Client: The target is a DNA/RNA-binding protein Alba-like domain-containing protein from candidate division MSBL1, possibly a single domain of it.

Target sequence: MEEIRIGEKSKGEYISAVLWAFRNSHDSVVVAGLGTRISKSFDIVGEVVETLDNVEKKNSETFEKEGVPGIRITLSKREVEK

Starting nanobody, numbered sequentially: QVQLVESGGGSVQAGGSLRLSCAASGRTSSLKVMAWFRQAPGKERENVAVILLRLGRTYYAESVKGRFTISRDNAKNTVYLQMNSLKPEDTAVYYCAAADRVTDLFFSEELFDYWGQGTQVTVSS

Predicted structure:
Amino acid sequence: MEEIRIGEKSKGEYISAVLWAFRNSHDSVVVAGLGTRISKSFDIVGEVVETLDNVEKKNSETFEKEGVPGIRITLSKREVEK
Amino acid sequence: QVQLVESGGGSVQAGGSLRLSCAASGRTSSLKVMAWFRQAPGKERENVAVILLRLGRTYYAESVKGRFTISRDNAKNTVYLQMNSLKPEDTAVYYCAAADRVTDLFFSEELFDYWGQGTQVTVSS
Repeated sequence: MEEIRIGEKSKGEYISAVLWAFRNSHDSVVVAGLGTRISKSFDIVGEVVETLDNVEKKNSETFEKEGVPGIRITLSKREVEK
Repeated sequence: QVQLVESGGGSVQAGGSLRLSCAASGRTSSLKVMAWFRQAPGKERENVAVILLRLGRTYYAESVKGRFTISRDNAKNTVYLQMNSLKPEDTAVYYCAAADRVTDLFFSEELFDYWGQGTQVTVSS
């Protein structure tokens, strides 16, 4: 399972990384954002799900790292015909 | 049903430029992705560039990055391929392709249900 941690790169760069992970035969990808990057993480996931007809958000889980809240959003391929 | 018509192919010397056009007609409101593919003699058809129509995001084969640009005309359902700094190895038949869905296969010809007839590009030394 590939995990992409959201930082300072552009939204488009992270979207490309997620798309590439699915193209390289990953069935699931986690998008993770800490603190102020939580909203950016949801923006990236939203665009990926809108873009790829065969990918959906499975869940999101909150976490804390040294008192800072974060989010882990799991994306998975749907079981659909090609 | 969607029909795709390519234009703009031809012959050019190495270092030159060409601009290909692909006009889409028919039930084009459902299209989500358009792409250019090419096939050189004796080789498999390969993706050159993809444009995702909703947000205009573009993707390129490594061999053409920095030289080719895919773009679109919002008003006419027309997609372009600007080809600069052409090399003899760019010689191929270029195909426009389209689909009404996008999956992780959008670099693969499998995704695309609609294809143009192809236009020849020849780059001489």

Consultant: All structures and binding effects here are computed estimates that only experiments could confirm.

Client: What do R57M and D104E do to the nanobody?

Consultant: They are expected to help greatly, and this variant becomes the template. In CDR2, M57 trades a salt bridge with target E47 for packing on helix residues I15 and S16, while binder R54 shifts its bridge from E50 to E47. In CDR3, the longer E104 keeps its contacts with target F22, N54 and K77 and adds packing on R23 and K77. Either mutation could drive the gain.

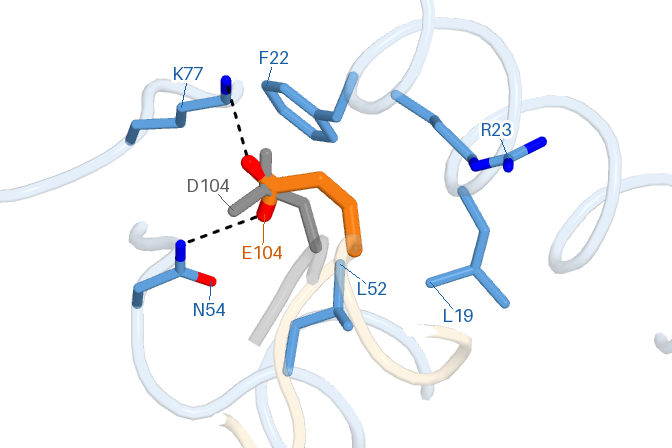
D104E near target F22, R23, N54 and K77, with old side chains gray, new ones orange and target residues blue. The close-ups each come from a single predicted structure, whose polar contacts are dashed; the discussion ignores those that don't recur across predictions.

Client: What about R101T, E104D and F107Y?

Consultant: This variant is expected to be a weaker binder. T101 still lies against target D53, but D104 and Y107 lose steady contact, giving up the K77 salt bridge and packing on W20, F22 and R23.

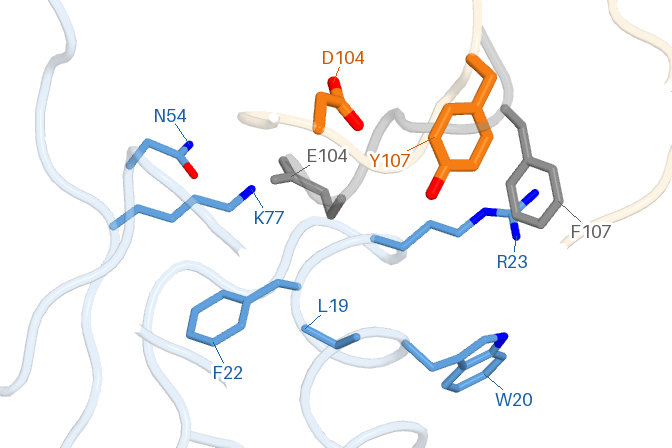
E104D and F107Y near target W20, F22, R23 and K77.

Client: And R101F, F106L and F112Y?

Consultant: These are expected to help, and the template adopts all three. F101 keeps target D53 and also reaches V80, a hydrophobic loop residue that plausibly suits its ring. L106 preserves packing on target L19, and position 112 has no steady contact either way.

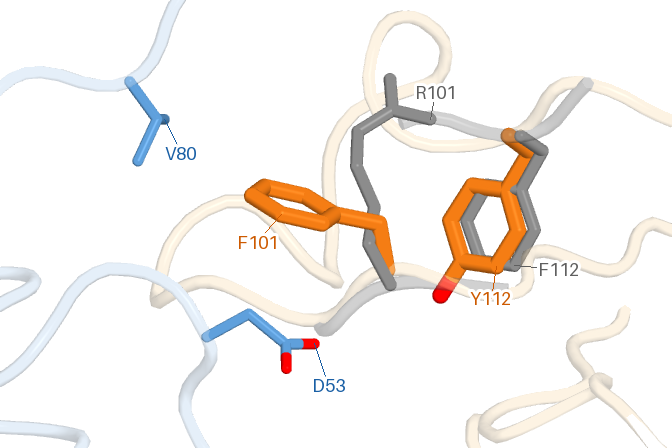
R101F and F112Y, with target D53 and V80.

Client: How do L52F, D100N, F101Y and F107L fare?

Consultant: Together they are expected to hurt. Binder F52 gains packing on target L19 and T51, Y101 adds K82, L107 keeps R23, and position 100 still only grazes D53. Binder Y59 stops packing on S16, but the contacts offer no clear explanation.

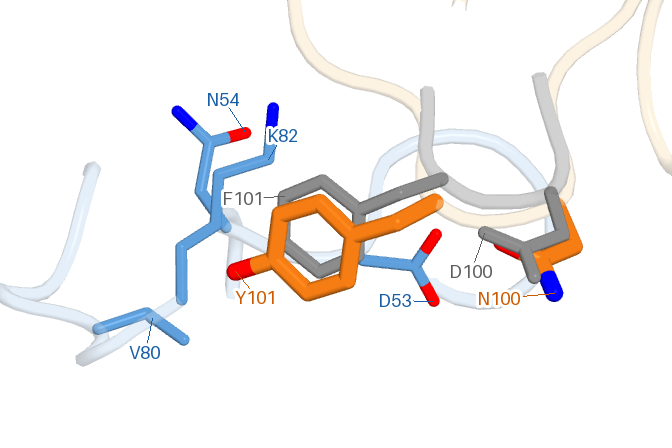
F101Y and D100N near target D53, V80 and K82.

Client: What happens with R54Y and Y59E in CDR2?

Consultant: A much weaker binder is expected. Y54 cannot form arginine's salt bridge with target E47. E59 pairs with target R23, but loses tyrosine's hydrogen bond to S16 and packing on S16 and L19. The new charge pair apparently cannot compensate.

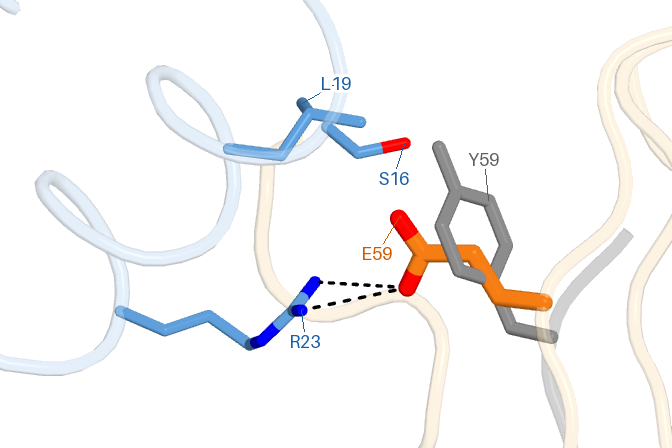
Y59E near target S16, L19 and R23.

Client: How about R54V, M57F and L106I?

Consultant: They are expected to hurt badly. F57 still packs on target G12 and I15, and I106 on L19. The likelier cost is the short, neutral V54, which loses the E47 bridge and scarcely reaches E50. Binder Y59 also loses its hydrogen bond.

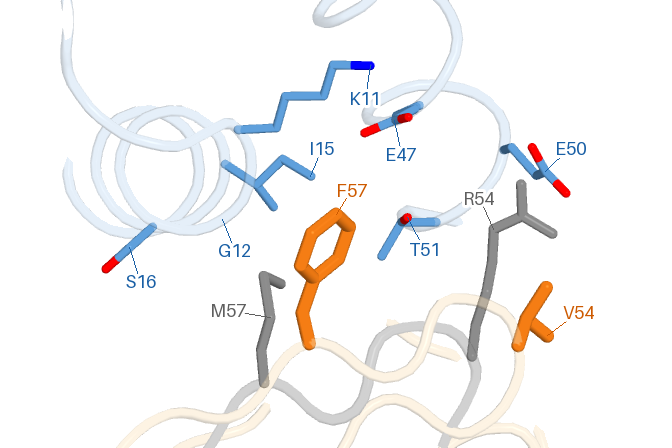
M57F and R54V near target G12, I15, E47 and E50.

Client: What of R54H, M57A, Y59P and F101G?

Consultant: This variant is expected to be far weaker, with no reliable placement on the target. Side chains that touched target E47, I15, L19 and V80 all shrink at once, so the damage cannot be apportioned.

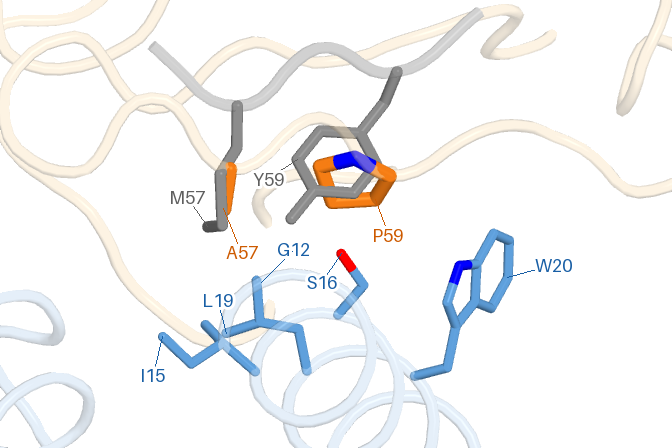
Y59P and M57A near target G12, I15, S16 and L19.

Client: And L55I, T58P, D100S and L105E?

Consultant: A stronger binder is expected, so this becomes the template. I55 packs on target E47, which leucine only brushed, while the other three make little or no contact. Binder K32 gains a hydrogen bond to the E50 backbone and binder L52 settles on T51, though packing on I15 and L19 lessens. The loops may sit better, but no single mutation can be credited.

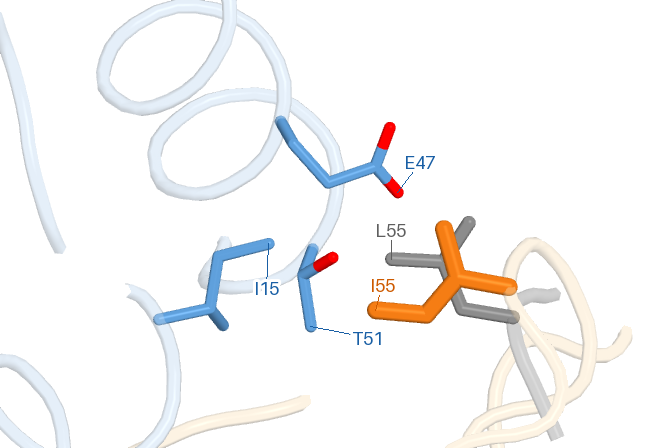
L55I near target I15, E47 and T51.

Client: What do L52Q, I55V and F107H give?

Consultant: They are expected to hurt severely, leaving the binding position uncertain. The original side chains packed on target T51, E47 and R23, respectively, and smaller or more polar replacements may cover those surfaces poorly.

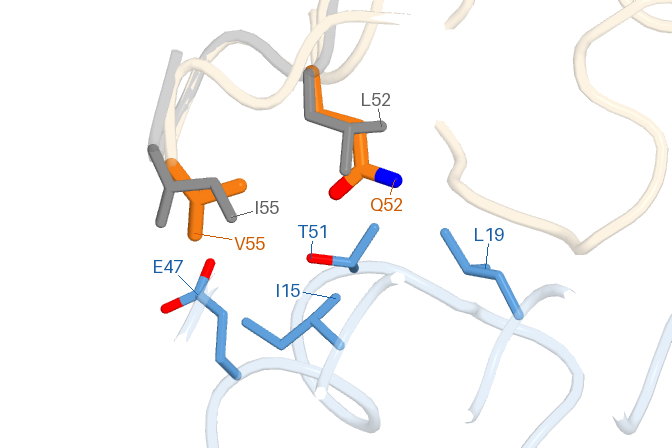
L52Q and I55V, overlaid on the template's pose, near target E47 and T51.

Client: What about L52K with E104D?

Consultant: This pair is expected to make a much weaker binder, without a dependable pose. It puts a charge where leucine packed on target T51 and shortens the acid that reached K77. Either could contribute.

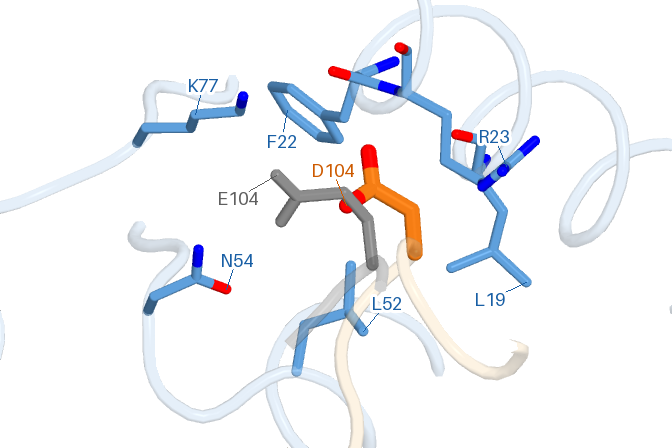
E104D, overlaid on the template's pose, near target F22, N54 and K77.

Client: And F101R, E104D and F107M?

Consultant: They are expected to hurt considerably. R101 only skims target D53 and V80, and M107 hardly meets R23. D104 keeps the K77 salt bridge but no longer packs on R23 or K77, suggesting that charge pairing alone is insufficient.

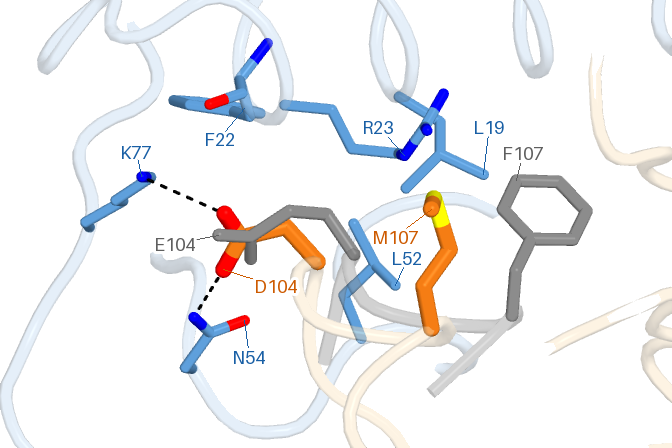
E104D and F107M near target F22, R23 and K77.

Client: How do I55L, S100T, F101R and E104D compare?

Consultant: A far weaker binder is expected. R101 loses packing on target D53 and V80 and approaches K82, where like charges may repel. D104 keeps its bridge but loses packing on K77. Contacts at binder positions 55 and 100 are unchanged.

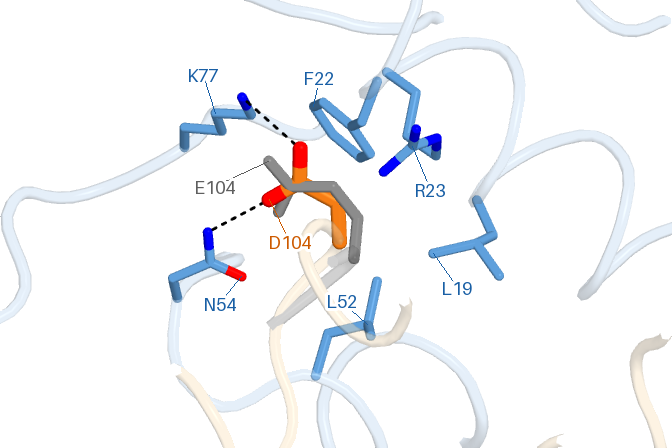
E104D near target F22, R23, N54 and K77.

Client: What about K32G, R54P, Y59R and E104A?

Consultant: The set is expected to hurt greatly, and no trustworthy pose emerges. It removes the side chains that formed salt bridges with target D53, E47 and K77, along with the tyrosine on S16, plausibly stripping anchors from all three CDRs.

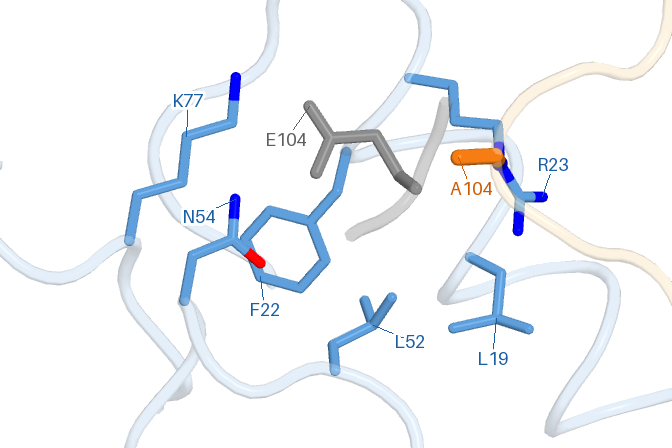
E104A near target F22, R23, N54 and K77.

Client: And I55T, S100R, V102L and F107L?

Consultant: This variant is expected to be much weaker. L102 keeps its backbone hydrogen bonds to target D53 and adds packing on target T51 and L52, while the other three keep their contacts. Binder L52 leaves T51 and Y59 loses its hydrogen bond, so the larger L102 may displace CDR2.

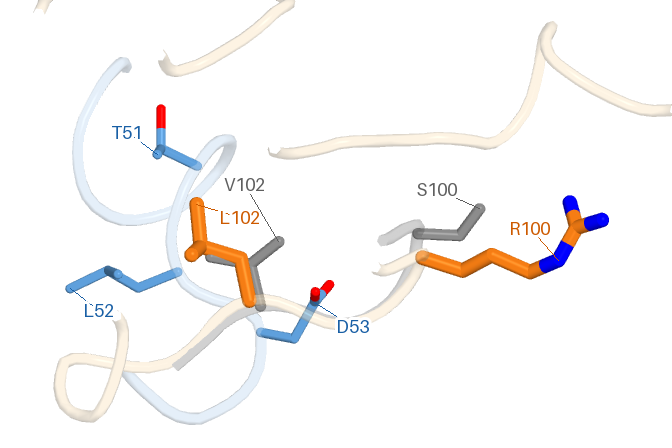
V102L and S100R near target T51, L52 and D53.

Client: What comes of R54G, I55R and S100T?

Consultant: They are expected to hurt. G54 loses contact with target E47 and E50, and position 100 changes little. R55 takes over the E47 bridge, perhaps softening the loss, but sits near the positive target K11.

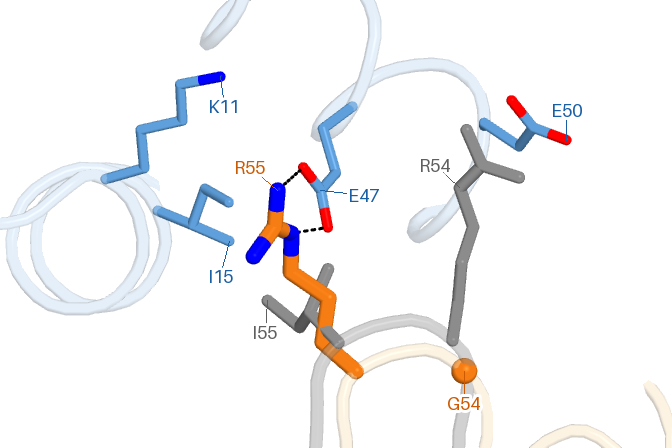
I55R and R54G near target K11, E47 and E50.

Client: How about R54D, F101L, E104T and L106W?

Consultant: A large loss in binding is expected. D54 brings a negative charge toward target E47 and E50 and loses contact, while neutral T104 cannot form the K77 salt bridge. L101 keeps its packing and W106 spreads over target L19, R23 and L52, apparently without making up the difference.

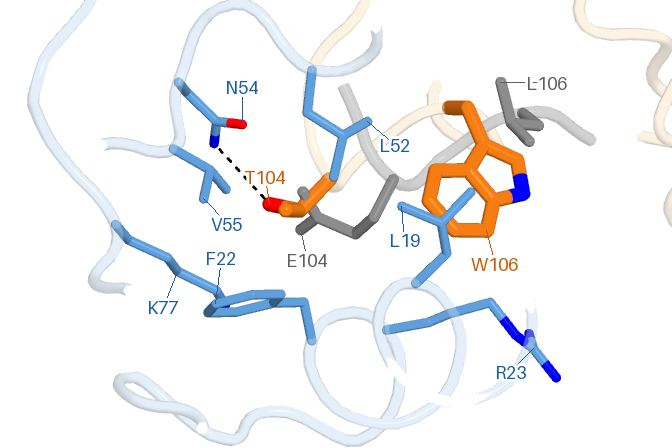
E104T and L106W near target L19, R23, L52 and K77.

Client: And R54Y, Y59R, F101H and T103F?

Consultant: These are expected to hurt badly, with no convincing pose. The replaced residues touched target E47, S16, V80 and N54, respectively, so several parts of the interface are disturbed together.

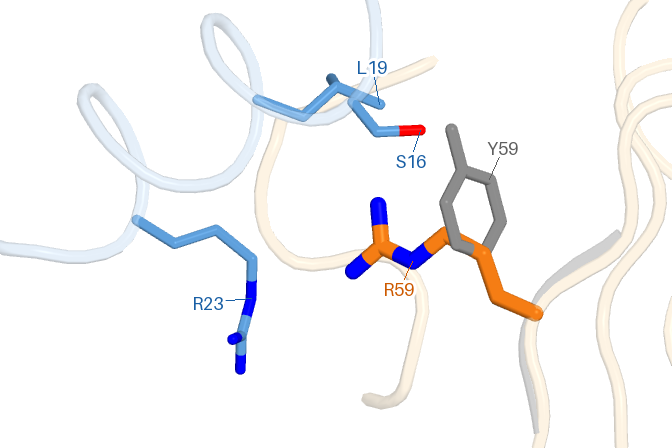
Y59R, overlaid on the template's pose, near target S16, L19 and R23.

Client: What about Y59R and F101H alone?

Consultant: This variant is also expected to be much weaker. R59 still touches target S16 but loses the hydrogen bond and the packing on L19. H101 keeps V80 but leaves D53. Both sites seem to prefer their larger, less polar rings.

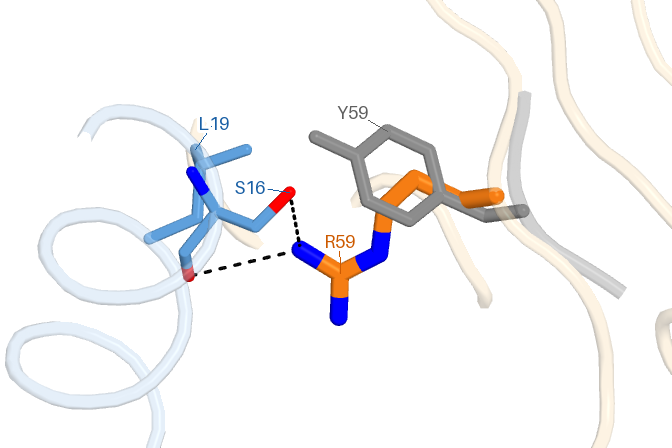
Y59R near target S16 and L19.

Client: And I55L, F101I, V102G and E104D?

Consultant: They are expected to hurt substantially. L55 and I101 keep their packing, and G102 retains the backbone bonds to target D53. D104 loses packing on K77, and binder K32 loses its bond to E50. Glycine may also loosen CDR3, but the contacts explain the drop only partly.

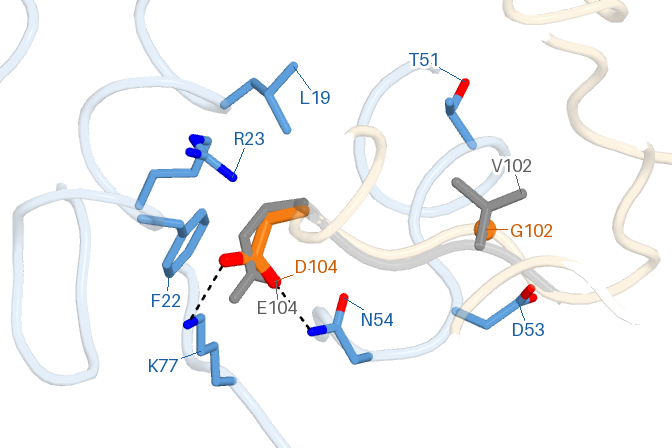
E104D and V102G near target F22, R23, D53 and K77.

Client: Which design comes out best?

Consultant: The template combining R57M and D104E, then R101F, F106L and F112Y, then L55I, T58P, D100S and L105E. It has a confidently modelled interface and is expected to be a much stronger binder than the start.

Final sequence: QVQLVESGGGSVQAGGSLRLSCAASGRTSSLKVMAWFRQAPGKERENVAVILLRIGMPYYAESVKGRFTISRDNAKNTVYLQMNSLKPEDTAVYYCAAASFVTEELFSEELYDYWGQGTQVTVSS

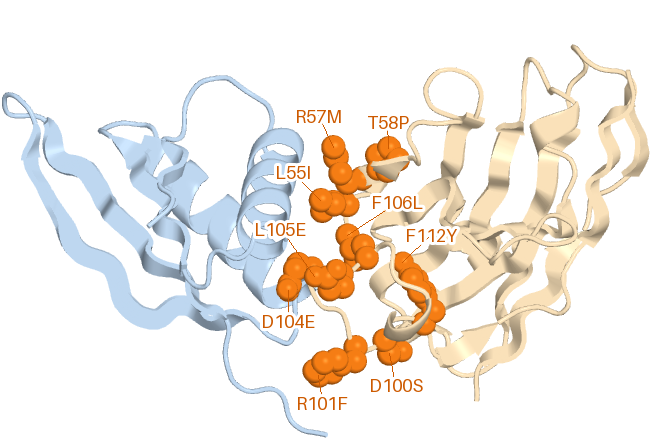
The final complex, with the target pale blue, the binder pale orange and side chains that differ from the start as orange spheres.

Client: So what does this target want from a binder?

Consultant: The predictions favor complementary charges backed by packing: binder K32 against target D53, R54 against E47 and E50, and E104 reaching K77 while lying on F22 and R23 and hydrogen bonding to N54. Along the target helices, they favor hydrophobic L52, I55 and M57 in the binder, Y59 on S16 and L19, and F107 on R23. At the target loops, they favor binder F101 on D53 and V80, V102 bonding to D53 through its backbone, and T103 on N54.

They disfavor losing arginine at binder position 54, putting charge or proline at 59, shortening E104, or placing a positive charge at 101 near target K82. Because mutations always came in groups, each preference remains an inference.